# Editing a minibinder against SarZ

The target is the HTH-type transcriptional regulator SarZ, from Bacillales.

Target sequence: MTTLDDQLCFLLYVSSKEVIKEYTSRLKAYDLTYTGYITLLAIPLDESISIKDLGKKLFLDSGTLTPLMKKLEAQGYVSRERSQEDERVLCVTLTAAGLQLREQLQCVSEDVFAASGMDVTQAQSLHTILQQFVHALEQRPK

Starting binder sequence: SLSIEEMREIGRRKYEISKRLAKALRELLERIEEDTPEVQRARFLYRVAASFVRFVEKYGEGAYALAFILGINPPSEKQIRFLEDFIRRYSQ

Modelled complex:
């Protein structure tokens, strides 16, 4: 009889929770949630991205993304502007402060990797499998 | 999305470029006293290149793909062209 620990669904659940927990503890020093952190990473360094495209990149809906964008803008890390080509399109860019913060945050991902206990080979193998799995999930019918 | 092998190939090339750019920029940026938006951008991109180089040198063989996996990205092609042009103009 297999235990819960052997089940794939539980391994994915625990892995996600524990990784996000490691980020969350380190991100407190920056007054950021994990979601705020990945949002800053998703915005291009030297060009804008539409809110719609940002939501697609992050697997987030507008209900989650709108208050997050307002918080990051209030913190001075992002700027929101209407597209010059279509005023119905809202776009986001990183501010100078956002760019500096993103640079400072590079140490967080390295520290979480170091704390994970994985070597480089294991991290690459896991990335390959997860990338394929996420792609397959995206292809599902609703 | 990029495979691990694509990340390694791009990372190896970008490491050599970033190392060259960081070396050229380090002393050049120390001599520049003005703080225009262009100079601020060059200082920022110097740090991006230097951070990528330091990461690759810290982890050694295989680190090219790991950098991408961890979000420690080298400068983009557009950013590289900006830095090369900046070096040409400010070295004269």

All structures and binding changes described here are computed predictions, not measurements.

Candidate 1. The binder takes two edits, leucine 2 to isoleucine in the opening loop and leucine 70 to tyrosine in helix 3. Next to the starting design, this variant is predicted to bind worse. Leu2 and Leu70 originally make backbone hydrogen bonds to target Gln131 and Ser109, respectively, and Leu70 rests against target Phe113. The edited binder cannot be placed reliably, and neither edit can be blamed alone.

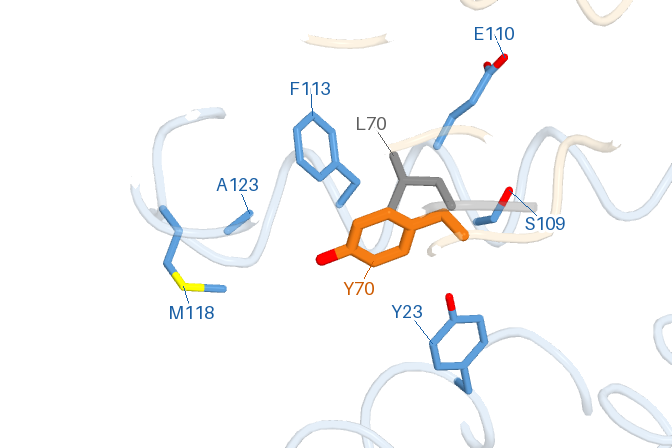
Leucine 70 to tyrosine, with the old side chain in gray, the new one in orange and target residues including Ser109, Glu110 and Phe113 in blue. The close-ups each come from a single predicted structure, whose polar contacts are dashed; a bond that most other predictions lack is treated as absent in the text.

Candidate 2. Tyrosine 59 to threonine, in the binder's helix 2, is computed to be unfavorable for binding. Tyr59 hydrogen bonds to target Glu110 and lies against both Glu110 and Phe113. Threonine keeps a hydroxyl but is probably too short to reach as far, although the variant's placement is too uncertain to confirm this.

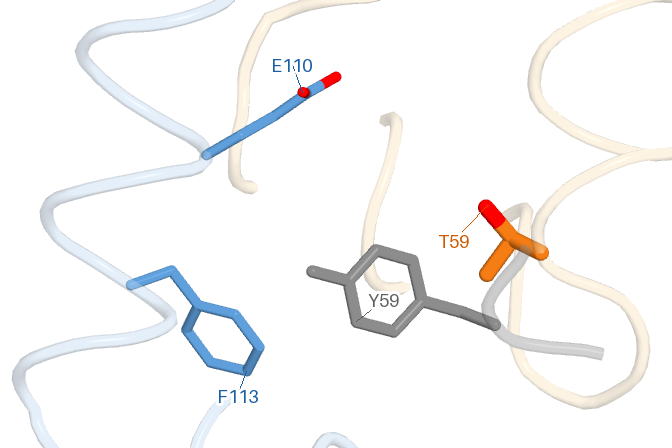
Tyrosine 59 to threonine, beside target Glu110 and Phe113.

Candidate 3. The edits are leucine 45 to phenylalanine in helix 2, isoleucine 69 to methionine in helix 3 and glutamine 79 to threonine in helix 4. Against the running best, the trio wins on predicted binding by a wide margin and is carried forward. Binder position 45, previously without a steady partner, now meets target Leu45 and Asp46. Met69 keeps isoleucine's contacts with target Gln124 and His127 and adds Ala123. Thr79 preserves the hydrogen bond to target Asp46, which also gains bonds from binder Ser76 and Lys78, while binder Leu66 leaves target Val120. Fuller packing and a richer polar network plausibly explain the gain, but the credit cannot be divided among the edits.

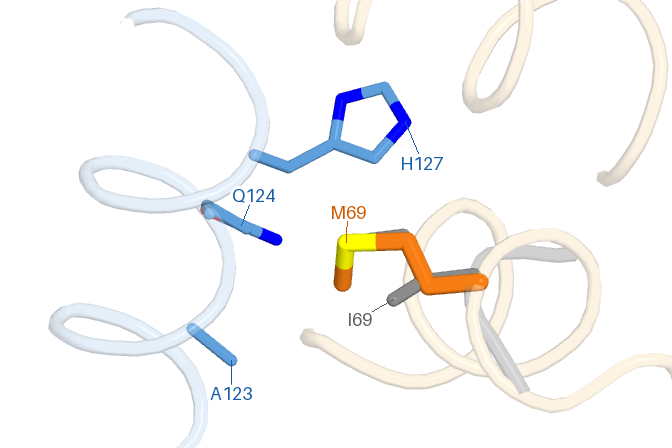
Isoleucine 69 to methionine, with target Ala123, Gln124 and His127.

Candidate 4. This one combines serine 1 to tyrosine at the binder's tip, phenylalanine 55 to tyrosine in helix 2 and leucine 70 to threonine. Next to the running best, it is expected to bind far worse. Tyr1 reaches target Gln131, His135 and Glu138, but Tyr55 loses phenylalanine's contact with target Glu110. Thr70 keeps the backbone bond to target Ser109 while giving up packing against Ser109, Glu110 and Phe113. New contacts at the tip apparently cannot repay these central losses.

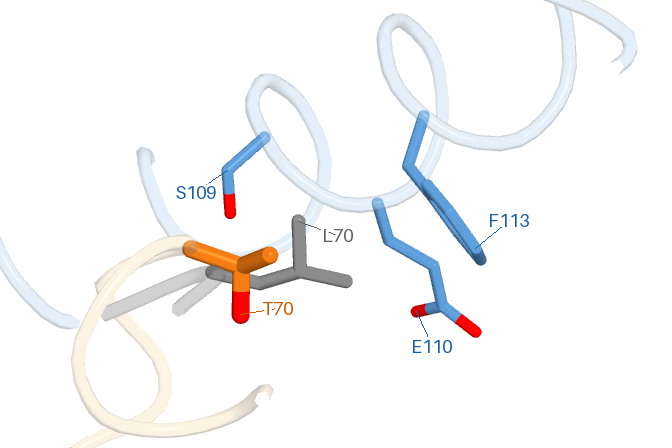
Leucine 70 to threonine, with target Ser109, Glu110 and Phe113.

Candidate 5. For threonine 79 to valine, the predicted effect on binding is unfavorable. Valine is about the same size and still touches target Asp46, but it has a methyl where threonine has a hydroxyl, so the hydrogen bond disappears. This clean comparison suggests that the acidic target residue needs a polar partner as well as a fitting shape.

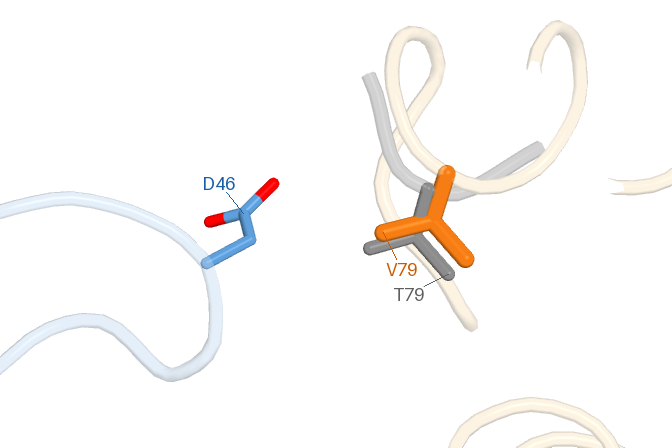
Threonine 79 to valine, next to target Asp46.

Candidate 6. The edits are isoleucine 4 to leucine in helix 1, serine 51 to arginine in helix 2 and leucine 70 to isoleucine. Against the running best, they lose heavily on modelled binding. Beforehand, Ile4 sits against target Gln124 and His127, Ser51 hydrogen bonds to target Gln106, and Leu70 covers the target's Phe113 patch. No dependable arrangement emerges afterward. A long arginine may crowd the space serine occupies, though either of the other edits could also matter.

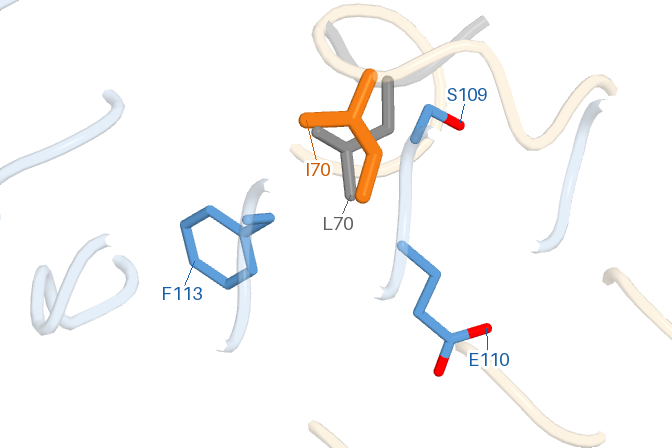
Leucine 70 to isoleucine, with target Ser109, Glu110 and Phe113.

Candidate 7. Phenylalanine 45 to isoleucine and serine 51 to threonine come with alanine 65 to leucine in helix 3. This variant is predicted to bind much worse than the running best. It removes the ring that meets target Leu45 and Asp46, adds a branch beside target Gln106 and enlarges a residue that only grazes target Gln124. Lost packing or crowding could be responsible, but the new complex is too uncertain to tell.

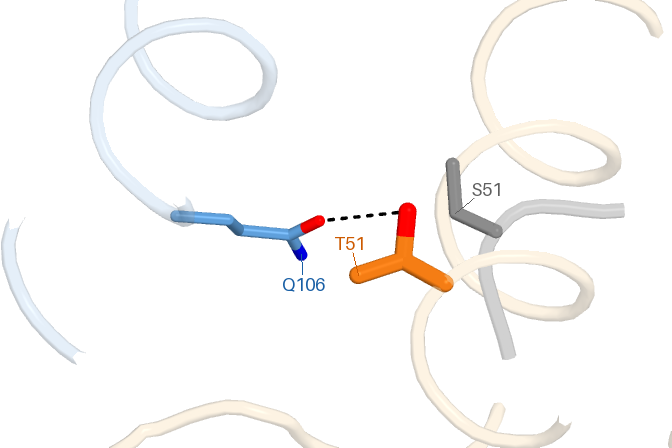
Serine 51 to threonine, beside target Gln106.

Candidate 8. Leucine 70 to tyrosine, now alone, comes out unfavorable for predicted binding. Tyr70 retains the backbone bond to target Ser109 and the contact with Phe113, but no longer nestles against Ser109 and Glu110. Despite some gains elsewhere, binder Leu2, Ile4 and Phe55 lose contacts with target Gln131, His127 and Glu110, respectively. The larger ring seems to shift how the whole binder sits.

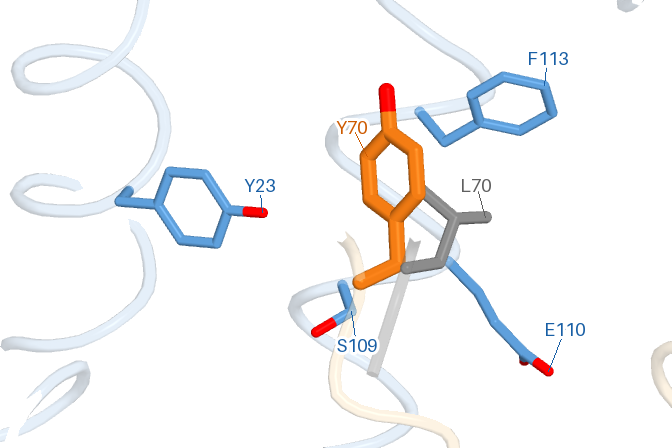
Leucine 70 to tyrosine, among target Tyr23, Ser109, Glu110 and Phe113.

Candidate 9. Against the running best, leucine 2 to isoleucine roughly ties on predicted binding and is not kept. Both residues hydrogen bond to target Gln131 through the backbone, which probably explains why rearranging the side chain matters so little.

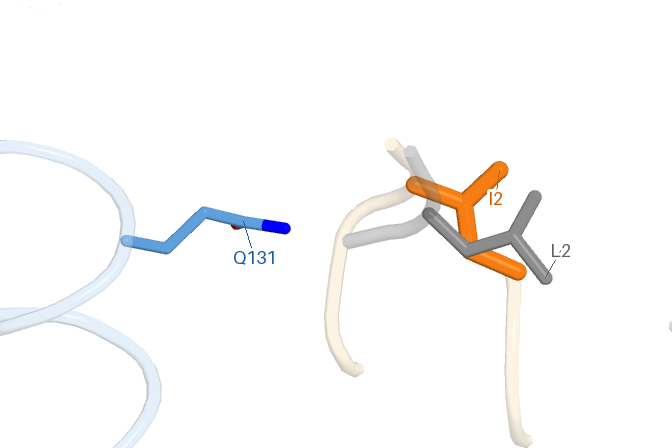
Leucine 2 to isoleucine, near target Gln131.

Candidate 10. The edits are phenylalanine 55 to asparagine, tyrosine 59 to arginine and, in helix 3, leucine 66 to valine. Next to the running best, the variant is expected to bind far worse. Before the edits, Phe55 leans on target Glu110, Tyr59 just brushes it, and Leu66 meets target Phe113. The new contacts cannot be read with confidence. Removing aromatic rings and shortening leucine plausibly strips away too much packing surface, even with arginine offering a charge opposite to glutamate's.

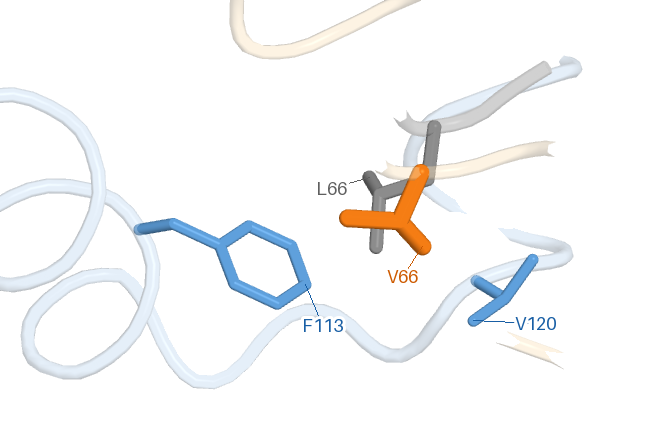
Leucine 66 to valine, with target Phe113 and Val120.

Candidate 11. Isoleucine 4 to lysine, paired with leucine 70 to isoleucine, is computed to be strongly unfavorable. Lysine puts a charge where Ile4 lies against target Gln124 and His127. Isoleucine branches closer to the backbone than leucine and may fit less well against target Ser109, Glu110 and Phe113. Both explanations are tentative, since the binder finds no convincing position.

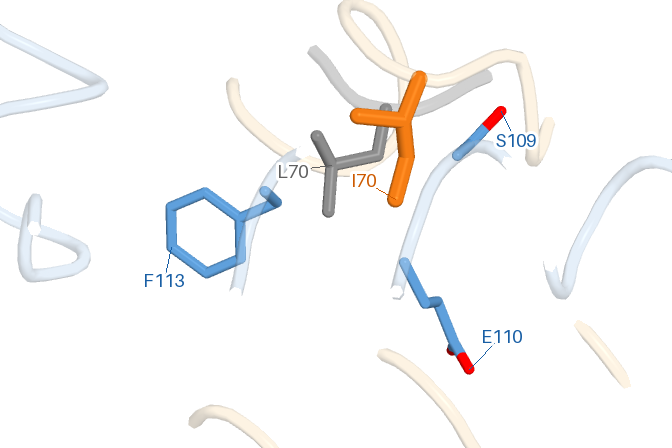
Leucine 70 to isoleucine, facing target Ser109, Glu110 and Phe113.

Candidate 12. This set is isoleucine 4 to phenylalanine, phenylalanine 44 to arginine in helix 2 and methionine 69 back to isoleucine. Against the running best, it loses badly on predicted binding. Phe44 normally contacts target Leu45 and Leu99, an oily surface unlikely to suit arginine. Ile4 and Met69 share target Gln124 and His127, so that patch is altered too. Without a trustworthy structure, the cause stays open.

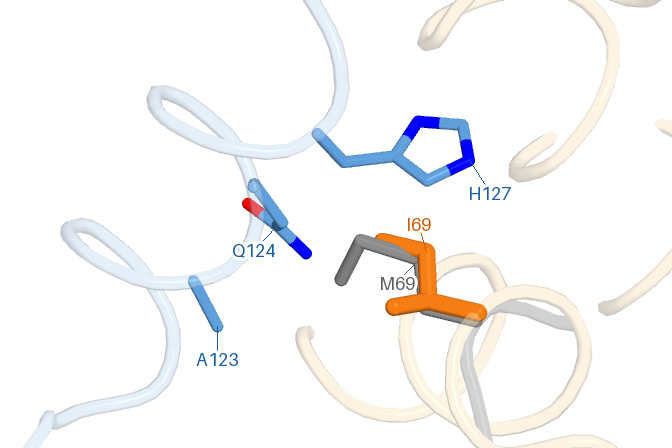
Methionine 69 to isoleucine, with target Ala123, Gln124 and His127.

Candidate 13. The edit is alanine 63 to glycine, in helix 3. Next to the running best, the variant is predicted to bind better, and Gly63 is carried forward. Neither residue has a steady contact with the target, so the contacts do not explain the gain.

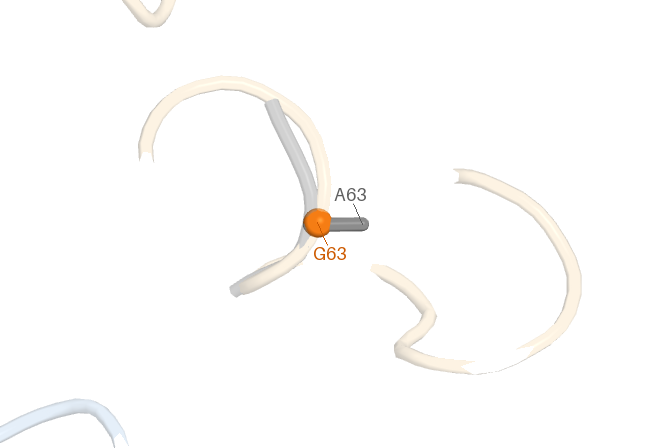
Alanine 63 to glycine, with no target residue close enough to draw.

Candidate 14. Leucine 2 to tyrosine has essentially no effect on modelled binding, and the running best keeps its leucine. The backbone hydrogen bond to target Gln131 survives, as it does with isoleucine, again suggesting that this side chain contributes little.

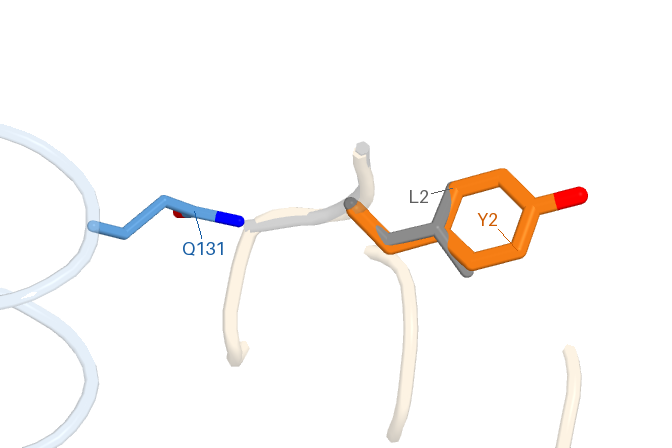
Leucine 2 to tyrosine, near target Gln131.

Candidate 15. Helix 4 takes lysine 78 to arginine and threonine 79 to glutamate. Against the running best, the pair is predicted to lose by a large margin. Arg78 trades lysine's hydrogen bond to the backbone of target Asp46 for a salt bridge with target Glu47. Glu79 replaces a hydrogen bond with a negative charge close to Asp46, and binder Ser76 loses its bond there too. Repulsion and the broken network probably outweigh the new salt bridges, including one from binder Arg41 to Asp46.

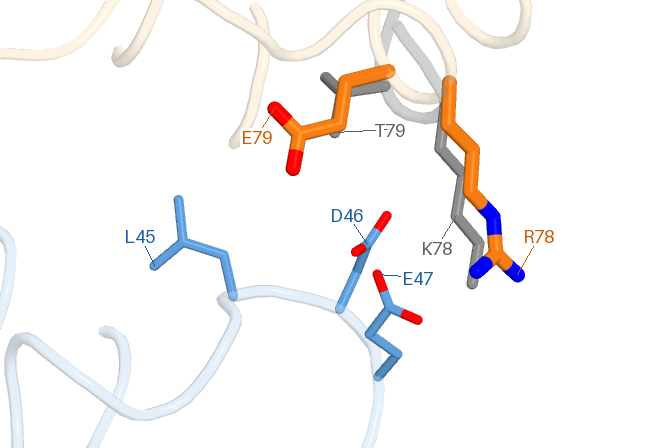
Lysine 78 to arginine and threonine 79 to glutamate, with target Leu45, Asp46 and Glu47.

Candidate 16. Leucine 2 to tyrosine returns with proline 74 to isoleucine, in the loop between helices 3 and 4. The variant is expected to bind better than the running best, and both edits stay. Tyr2 keeps the backbone bond to target Gln131, and position 74 has no lasting target contact before or after. However, binder Asn73 now touches target Leu45 and hydrogen bonds to the side chain and backbone of target Arg102, while binder Phe44 lets go of Leu45. Since Tyr2 alone ties, the edit at 74 is the likelier cause, perhaps because removing a rigid proline lets the loop settle.

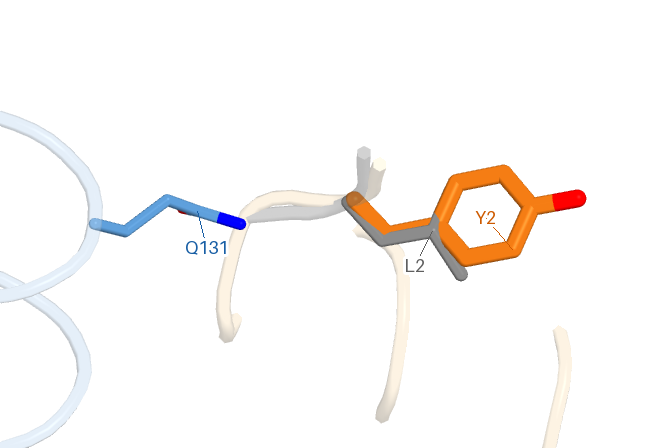
Leucine 2 to tyrosine, beside target Gln131.

Candidate 17. For serine 76 to lysine, in the same loop, the binding prediction is unfavorable. Ser76 hydrogen bonds to target Asp46, whereas Lys76 only skims target Pro44 and Asp46. A positive charge sounds attractive beside aspartate, but the short hydroxyl appears better positioned than lysine's distant amine.

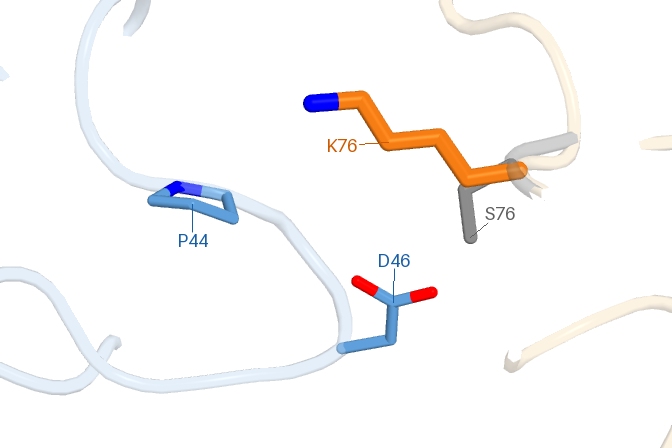
Serine 76 to lysine, with target Pro44 and Asp46.

Candidate 18. The edits are phenylalanine 44 to methionine and tyrosine 59 to phenylalanine. Against the running best, they lose heavily on computed binding. Met44 keeps the contact with target Leu99 but drops Glu103, and Phe59 lacks the hydroxyl that bonds to target Glu110. Binder Asn73 also loses its bond to the backbone of target Arg102. New hydrogen bonds to target Gln106 apparently fail to compensate, and the edits' effects cannot be separated.

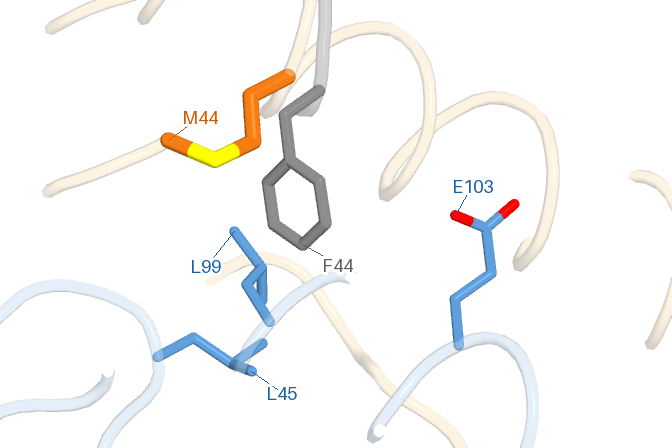
Phenylalanine 44 to methionine, with target Leu45, Leu99 and Glu103.

The overall best is candidate 16, predicted to bind far better than the start. It carries leucine 2 to tyrosine, leucine 45 to phenylalanine, alanine 63 to glycine, isoleucine 69 to methionine, proline 74 to isoleucine and glutamine 79 to threonine.

Final binder sequence: SYSIEEMREIGRRKYEISKRLAKALRELLERIEEDTPEVQRARFFYRVAASFVRFVEKYGEGGYALAFMLGINIPSEKTIRFLEDFIRRYSQ

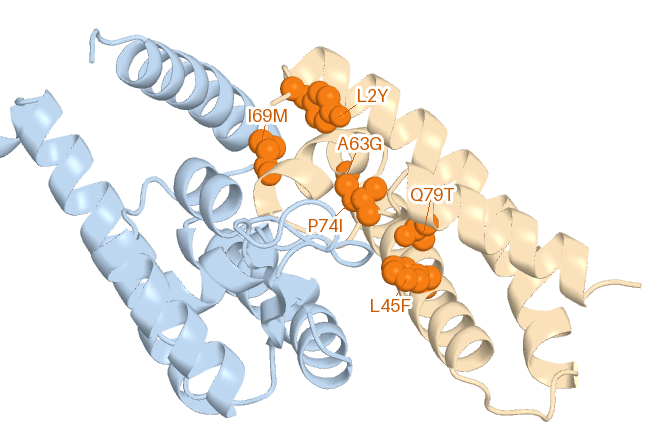
The final complex, with the target in pale blue, the binder in pale orange and side chains that differ from the start as orange spheres.

Against SarZ, the predictions favor well-fitted nonpolar side chains across the interface. Binder Leu66 and Leu70 cover target Phe113, with Phe55 against nearby Glu110. Binder Phe44 and Phe45 meet target Leu99 and Leu45, respectively, while binder Ile4 and Met69 lie along target Gln124 and His127. Most of these preferences rest on combined edits, though leucine beats tyrosine at position 70 in a direct comparison.

The target's acidic residues favor well-placed hydrogen bond donors. Binder Ser76 and Thr79 offer small hydroxyl groups to target Asp46, with Lys78 holding its backbone, and binder Tyr59 reaches target Glu110. Binder Arg47 and Lys58 add salt bridges to target Glu103 and Glu110, and binder Asn73 engages target Arg102 and Gln106. Away from direct contact, the predictions favor Gly63 and probably Ile74 in the binder, while position 2 accepts leucine, isoleucine or tyrosine.

The predictions argue against putting a negative charge beside target Asp46, removing the hydroxyls at binder positions 59, 76 and 79, or trading central packing for contacts at the binder's tip.